A minibinder for bacterial carbon monoxide dehydrogenase

The surface in question belongs to a bacterial carbon monoxide dehydrogenase, possibly a single domain of it, and consists of a helical stretch, a neighboring strand and the loops around them. It mixes nonpolar side chains and glycines with lysines and arginines. All structures and binding effects described here come from calculation, and none has been tested by experiment.

Target sequence: MIGEGSIELDGAAEHIYHALLDPELLQRTIPGCRGFEDQGERRYTALMEAGVGPIKGAFKAKFSVTDVRPSEGYTLQVEGQGTPGSVFGRVTVSLASSAPQRTQLHYAYDVSVSGKIAMVGQRMLDAAAKMVAAQFFKRLHEELAAR

Starting binder sequence: DNFYFDENNPFDRALFENLKEYFGEEGARQMVAEIVAETGEGDEEEAIEAAIRLMRSWLRNMGGGDDDEYDDVYNEILRDFREDLEEILERFRQ

Here is the predicted structure of the unmutated complex.
């Protein structure tokens, strides 16, 4: 599954960059998140409930933040395992100031799946990825606006 | 005109191949089983309407409920799915 998108957020790039690395905010923005632990050294684990069509269940996910460019972006390495199968991939996040208090966020993902979830057709997998991304950034936008 | 899955039936094959594009082989088999259970002695039109109802239900479960935020992606999938199924039905009604 390969895709990308953009959203404009209120705030300076530095502020948004720090928010995207805030564990408490991430726990509230990740769809299906049941538990979230900061493991230190930009590593995180999460317990998630997720699904695609009839394939659903719990995942244990590991995230690593790499290629950090303060206020400009980073890469998120993702590994997940659970009853529905396994997920492996990366998400690249880039930030660019569009105005002093507005930032354009661009994201790109390249994610592979295996196990039961990989038996779902490509059209549903692509849709699921788009929906997860849309939900995450909608929640992020709402969290930023509430502050 | 009763719908049941038969690999030698051209309508059944076309429907199944289309379902595989969305759900993969296992998901398509599951949806066919649910269509047959729901329609029983129904015709091809009833099978297609059952498939659309099942797709709508499966998409709602994927998104975690009645959230309007996924409406664009959700509506695009349903529209394309309905168009595919209606094209299949038209092919075999002539």
């Amino acid at each position: 599954m390969i895709g990308e998108g953009s959203i404009e957020l209120d705030g300076a790039a530095e502020h948004i960059y720090h928010a995207l690395l805030d564990p408490e905010l991430l726990q509230r923005t990740i769809p299906g998140c049941r538990g979230f632990e900061d493991q230190g050294e930009r590593r995180y684990t999460a317990l998630m409930e997720a699904g695609v069509g009839p394939i659903k269940g719990a995942f244990k996910a590991k995230f690593s933040v790499t290629d950090v460019r303060p206020s400009e972006g980073y890469t998120l390495q993702v590994e997940g395992q659970g009853t529905p199968g396994s997920v492996f991939g990366r998400v690249t996040v880039s930030l660019a100031s569009s105005a002093p208090q507005r930032t354009q966020l661009h994201y790109a993902y390249d994610v592979s799946v295996s196990g039961k979830i990989a038996m779902v057709g490509q059209r549903m997998l692509d849709a699921a990825a788009k929906m997860v991304a849309a939900q995450f950034f909608k929640r992020l936008h709402e969290e930023l606006a509430a502050r | 005109d009763n719908f049941y899955f038969d690999e030698n039936n051209p309508f059944d094959r076309a429907l199944f191949e289309n379902l595989k594009e969305y759900f993969g082989e296992e998901g398509a088999r599951q949806m066919v089983a649910e269509i047959v259970a729901e329609t029983g002695e129904g015709d091809e039109e009833e099978a297609i309407e059952a498939a659309i109802r099942l797709m709508r239900s499966w998409l709602r479960n994927m998104g975690g409920g009645d959230d309007d935020e996924y409406d664009d992606v959700y509506n695009e999938i349903l529209r394309d799915f309905r168009e595919d199924l209606e094209e299949i039905l038209e092919r075999f009604r002539q």

The 94-residue starting binder has no reliably predicted position on the target. Each mutant is built on, and compared with, the template, meaning the best design up to that point. All mutations are in the binder.

1. Leu59Val/Asp67Glu/Asp80Asn is predicted to leave the stability of the complex about the same. It shortens a nonpolar side chain in helix 3, lengthens an acid in the following loop and removes a charge from helix 4. Neither version docks convincingly, and the starting design remains the template.

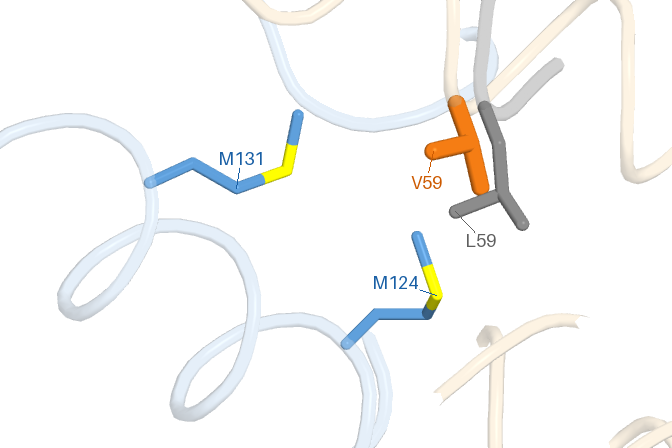
Leu59Val near target Met124 and Met131, with the old side chain in gray, the new one in orange and target residues in blue. Here and below, any dashes link polar atoms that lie close in one sampled model; the text follows the consensus of the predictions, so the two can differ.

2. Lys20Glu/Leu59Asp/Asn61Asp makes no appreciable difference to predicted stability and is not kept. These mutations in helices 1 and 3 make the binder more negative, which might suit a site with basic residues, but no defined binding mode emerges.

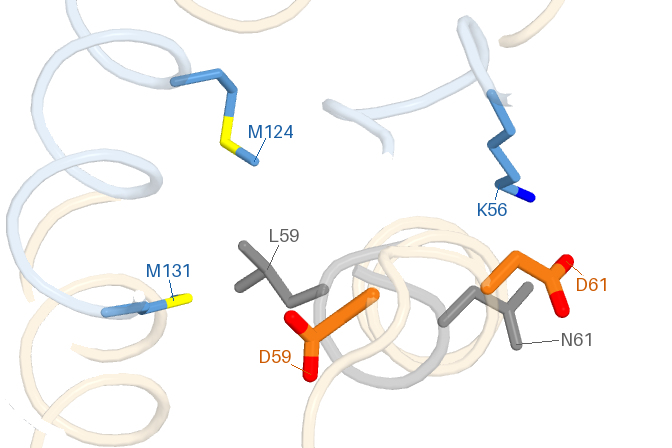
Asn61Asp and Leu59Asp with target Lys56, Met124 and Met131.

3. With Phe23Tyr/Trp58Asp/Glu86Leu, the modelled complex is about as stable as before. Helix 1 gains a hydroxyl, helix 3 trades a large ring for an acid, and helix 4 trades an acid for a nonpolar group. The placement is still uncertain, and the template stands.

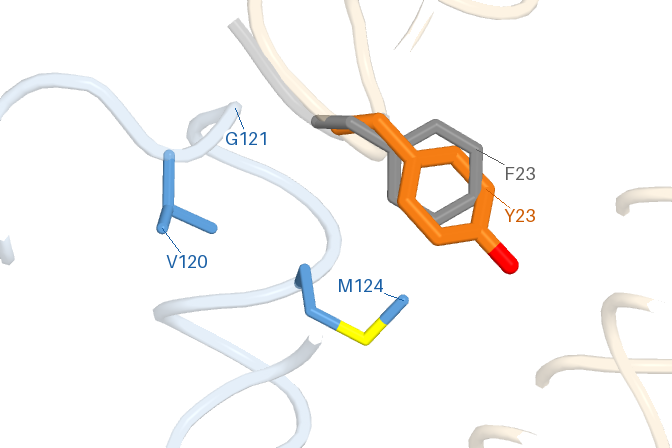
Phe23Tyr beside target Val120, Gly121 and Met124.

4. Val73Trp is predicted neither to stabilize nor to destabilize the complex noticeably. The indole offers much more nonpolar surface on helix 4, yet does not settle the binder on the target. Val73 stays.

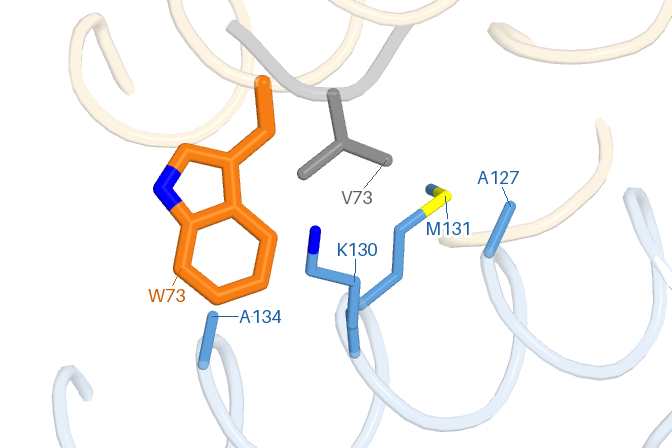
Val73Trp with target Ala127, Lys130, Met131 and Ala134.

5. Asn61Phe/Met62Asp/Glu69Lys also has a roughly neutral predicted effect. It puts a ring and an acid side by side in helix 3 and reverses a charge in the loop after it. No trustworthy contacts appear, and the mutant is set aside.

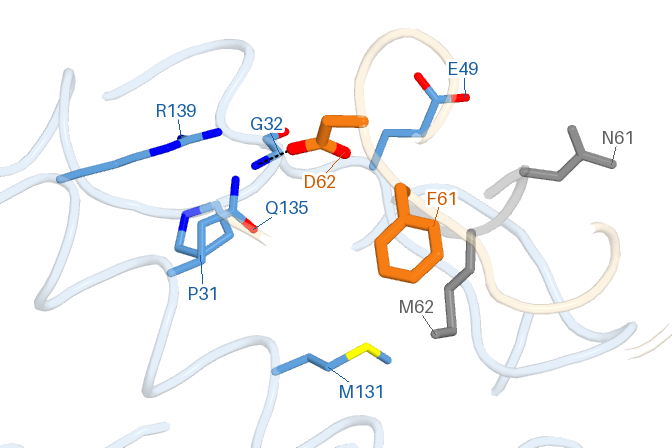
Met62Asp and Asn61Phe, with the old binder laid onto the new pose, near target Pro31, Glu49, Met131, Gln135 and Arg139.

6. Phe23Tyr/Met55Lys/Ile77Thr is predicted to destabilize the complex and is dropped. Positions in helices 1, 3 and 4 all become more polar. Losing nonpolar surface at 55 and 77 could weaken the fold or a potential binding face, but without a dependable pose for either design, contacts cannot explain the result.

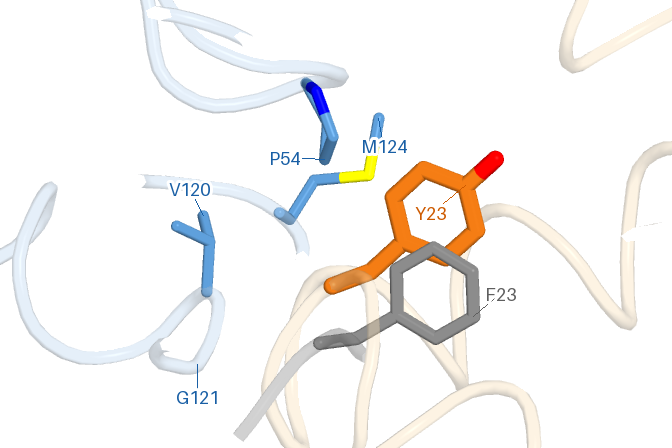
Phe23Tyr with target Pro54, Val120, Gly121 and Met124.

7. For Phe23Leu/Met62Phe/Tyr70Arg, predicted stability is essentially unchanged. Helix 1 loses a ring, helix 3 gains one, and a loop tyrosine becomes basic. The binder still finds no definite seat, so nothing is carried forward.

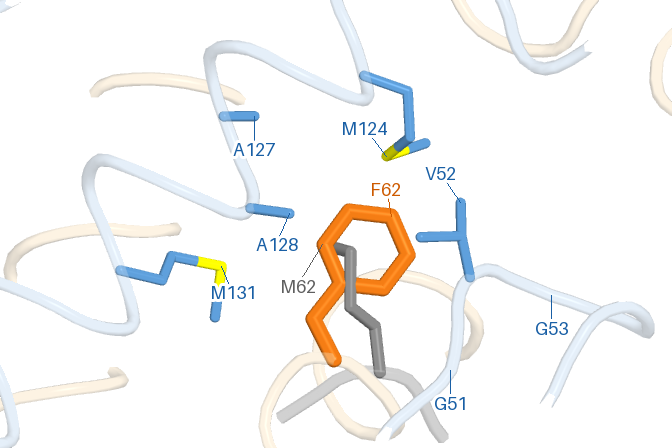
Met62Phe among target Gly51, Val52, Met124, Ala128 and Met131.

8. Gln30Val/Trp58Leu/Asp80Tyr destabilizes the modelled complex, leaving the template as it is. Polar residues in helices 2 and 4 become more hydrophobic, while a helix 3 side chain shrinks. Both poses are too uncertain to show why.

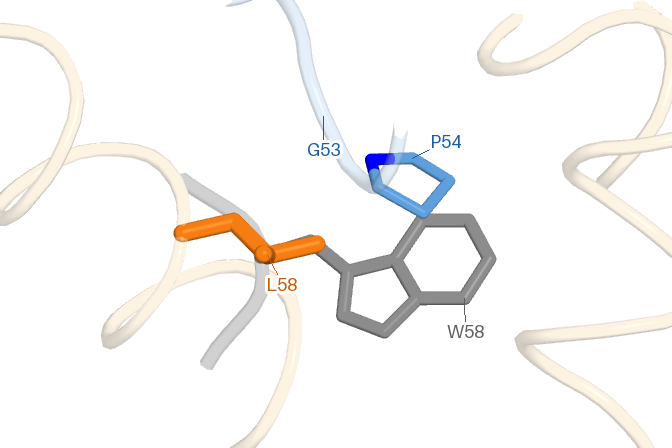
Trp58Leu next to target Gly53 and Pro54.

9. Phe23Leu/Glu69Asn/Ile77Leu has little effect on computed stability and is not adopted. The swaps in helices 1 and 4 preserve nonpolar character, and the loop loses a charge. The binding mode remains unresolved.

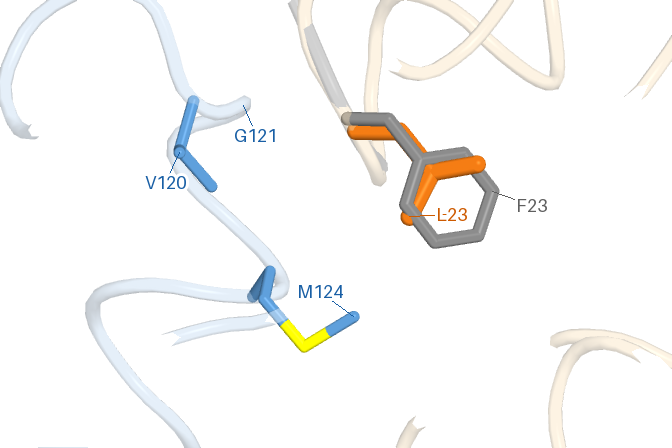
Phe23Leu near target Val120, Gly121 and Met124.

10. Gly63Phe is predicted to stabilize the complex greatly, and becomes the template. The binder now takes up a well-defined pose. In the loop just after helix 3, where glycine offered no side chain, the phenyl ring lies against target Pro31, Ala50, Met131, Val132 and Gln135. This largely nonpolar patch spans a loop, the strand and the helix, and filling it probably anchors the binder. As a single mutation, it can take the credit.

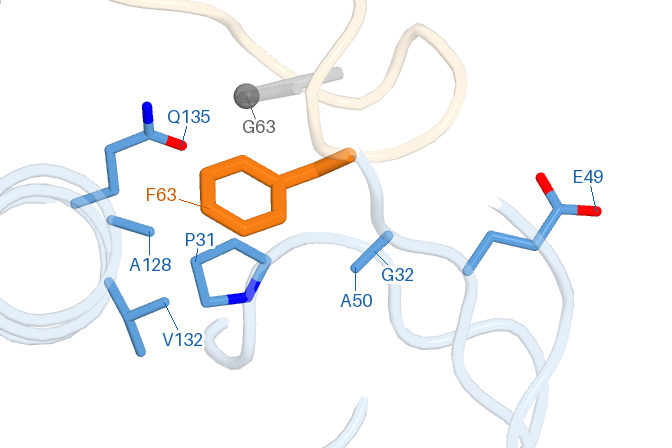
Gly63Phe, with the old binder laid onto the new pose, among target Pro31, Ala50, Ala128, Val132 and Gln135.

11. Glu26Lys/Phe63Tyr/Glu69Lys is predicted to destabilize the complex severely, so the Phe63 template is retained. In that template, Glu26 of helix 2 rests on target Pro54, Phe63 fills its patch, and loop residue Glu69 grazes target Gln135 and Lys138. The mutant no longer docks reliably. A hydroxyl at 63 may be hard to bury among nonpolar groups, and Lys69 may be repelled by target Lys138, but the three effects cannot be separated.

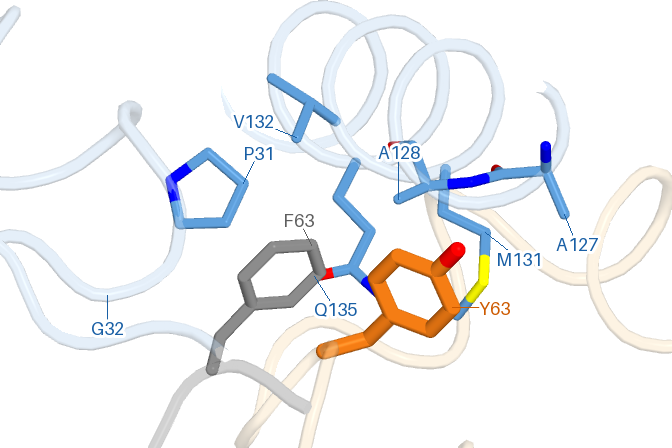
Phe63Tyr, with the mutant laid onto the earlier design's pose, near target Pro31, Ala128, Met131, Val132 and Gln135.

12. Asn18Tyr/Trp58Asp/Tyr74Glu stabilizes the predicted complex, and all three mutations enter the template. In helix 1, Tyr18 packs against target Arg123, which asparagine only brushed. In helix 3, Asp58 gives up the tryptophan's packing on target Val52, Gly53 and Pro54, keeping just a faint touch on Gly53. In helix 4, Glu74 loses the tyrosine's marginal contact with target Met131.

Elsewhere, binder Glu21 gains a main-chain hydrogen bond with target Gln122 and packs against Arg123, while binder Tyr22 exchanges a hydrogen bond to Arg123 for packing on Met124. Binder Gln30 leaves target Pro54, and binder Leu59 leaves target Met124. A better seating of helix 1 may outweigh these losses, though no one mutation can be credited. Trp58Asp was also part of mutant 3, which brought no gain before Phe63 was present.

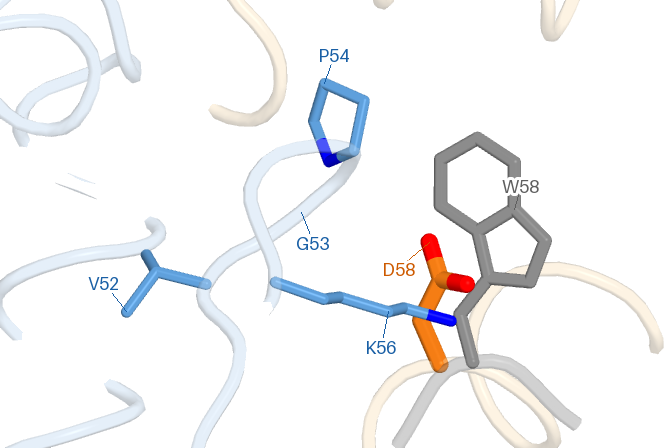
Trp58Asp beside target Val52, Gly53, Pro54 and Lys56.

13. Met62Trp/Asp68Tyr/Glu69Ile is predicted to destabilize the complex strongly and is discarded. In helix 3, Trp62 keeps the methionine's main-chain hydrogen bond with target Gly51 and its packing on Ala128 and Met131, and adds packing on Gly51, Val52 and Met124. In the loop, Tyr68 replaces a salt bridge to target Arg139 with backbone-mediated hydrogen bonds to Gln135 and Arg139. Ile69 lies on target Met131 and Gln135, whereas glutamate made a backbone-mediated hydrogen bond with Lys138. More contact is thus no guarantee of a better design. Removing two acids beside basic target residues is a plausible cost, and the indole may also crowd its site.

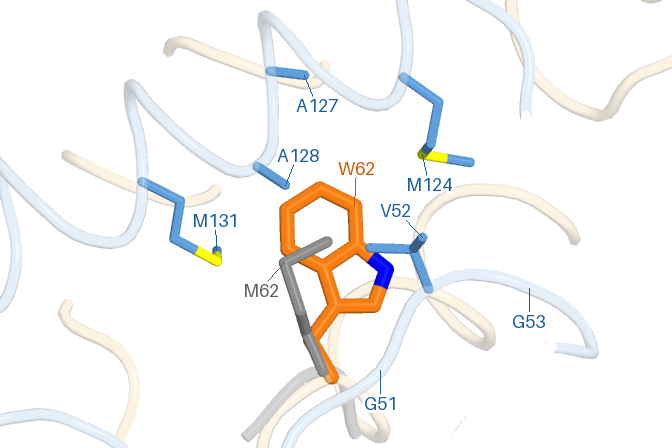
Met62Trp among target Gly51, Val52, Met124, Ala128 and Met131.

14. With Gly65Leu, the complex is predicted to be destabilized, and the template keeps its glycine. This loop position has no persistent target contact until leucine reaches Gln135. Binder Asp68 gains a backbone-mediated hydrogen bond to target Lys138, but binder Met62 loses its packing on target Met131. The loop may need glycine's flexibility, and leucine against a polar glutamine probably offers little in return.

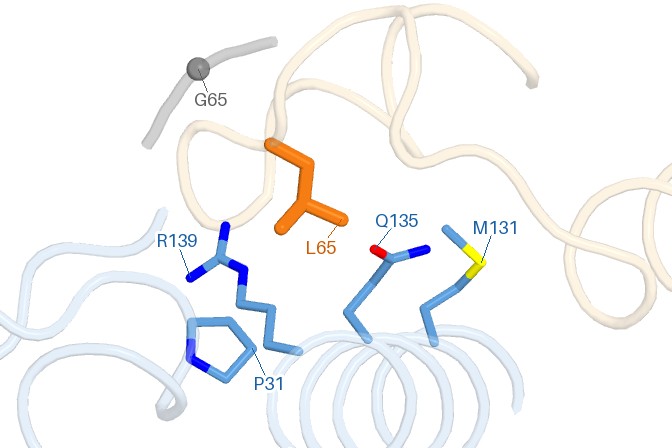
Gly65Leu, with the old binder laid onto the new pose, near target Pro31, Met131, Gln135 and Arg139.

15. Asp12Gln/Phe23Tyr/Asp71Thr is predicted to stabilize the complex and is adopted. In helix 1, Tyr23 retains the phenylalanine's packing on target Met124 and also reaches Val52. Positions 12, in helix 1, and 71, in the loop, have no lasting target contact before or after. Binder Asp58 now packs against target Val52, and binder Glu69 against target Lys138. Tyr23 is the only direct link to the interface, but it is not tested alone, and mutants 3 and 6 carried it without overall gain. Any benefit may depend on an already anchored binder.

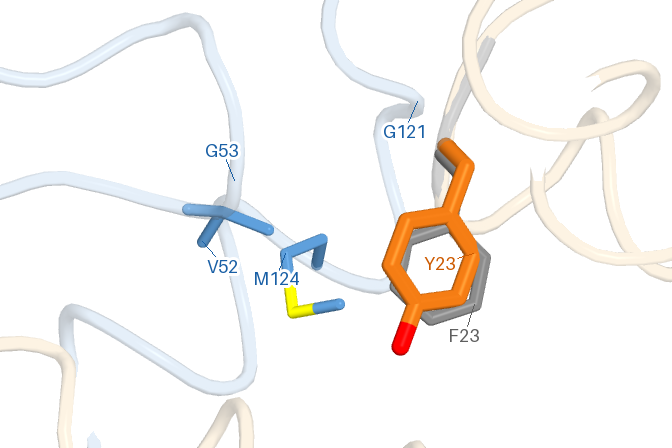
Phe23Tyr with target Val52, Gly53, Gly121 and Met124.

Mutant 15 is the best design overall. It carries Asp12Gln/Asn18Tyr/Phe23Tyr/Trp58Asp/Gly63Phe/Asp71Thr/Tyr74Glu and is predicted, with a well-defined interface, to form a far more stable complex than the starting binder.

Final binder sequence: DNFYFDENNPFQRALFEYLKEYYGEEGARQMVAEIVAETGEGDEEEAIEAAIRLMRSDLRNMFGGDDDEYTDVENEILRDFREDLEEILERFRQ

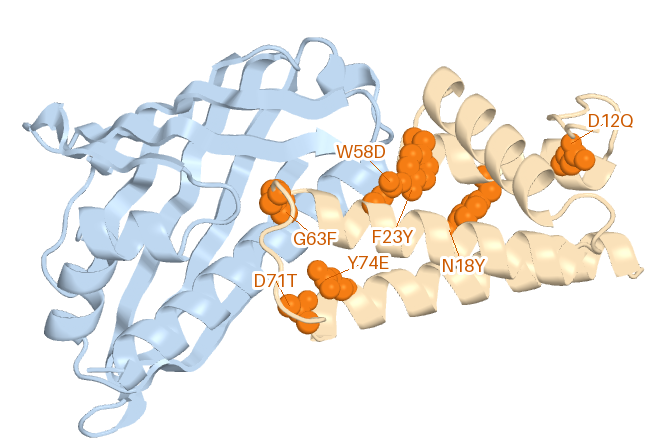
The whole final complex, with the target in pale blue, the binder in pale orange and side chains that differ from the start as orange spheres.

For this target, the predictions favor above all a nonpolar ring at binder position 63, seated on target Pro31, Ala50, Met131 and Val132. Hydrophobic side chains extend that core along the target helix: binder Met55 on Met124, Leu59 on Met131, Met62 on Ala128, Val73 on Lys130 and Ala134, and Ile77 on Ala127 and Met131. Binder helix 1 contributes aromatic packing, with Tyr22 on target Arg123 and Met124, and Tyr23 on target Val52 and Met124. Main-chain hydrogen bonds join binder Glu21 to target Gln122 and Arg123, binder Tyr22 to target Gly121, and binder Met62 to target Gly51.

Around this core, the models favor acids facing the target's basic residues. Binder Glu21 and Asp84 pair with Arg123, Asp66 with Arg139, and Glu69 with Lys138, although Glu69 also sits near the like charge of target Glu142. The predictions argue against leucine in place of binder Gly65. More tentatively, since these changes come only in combinations, they also argue against a hydroxyl on the ring at 63, tryptophan at 62, and loss of the loop acids at 68 and 69.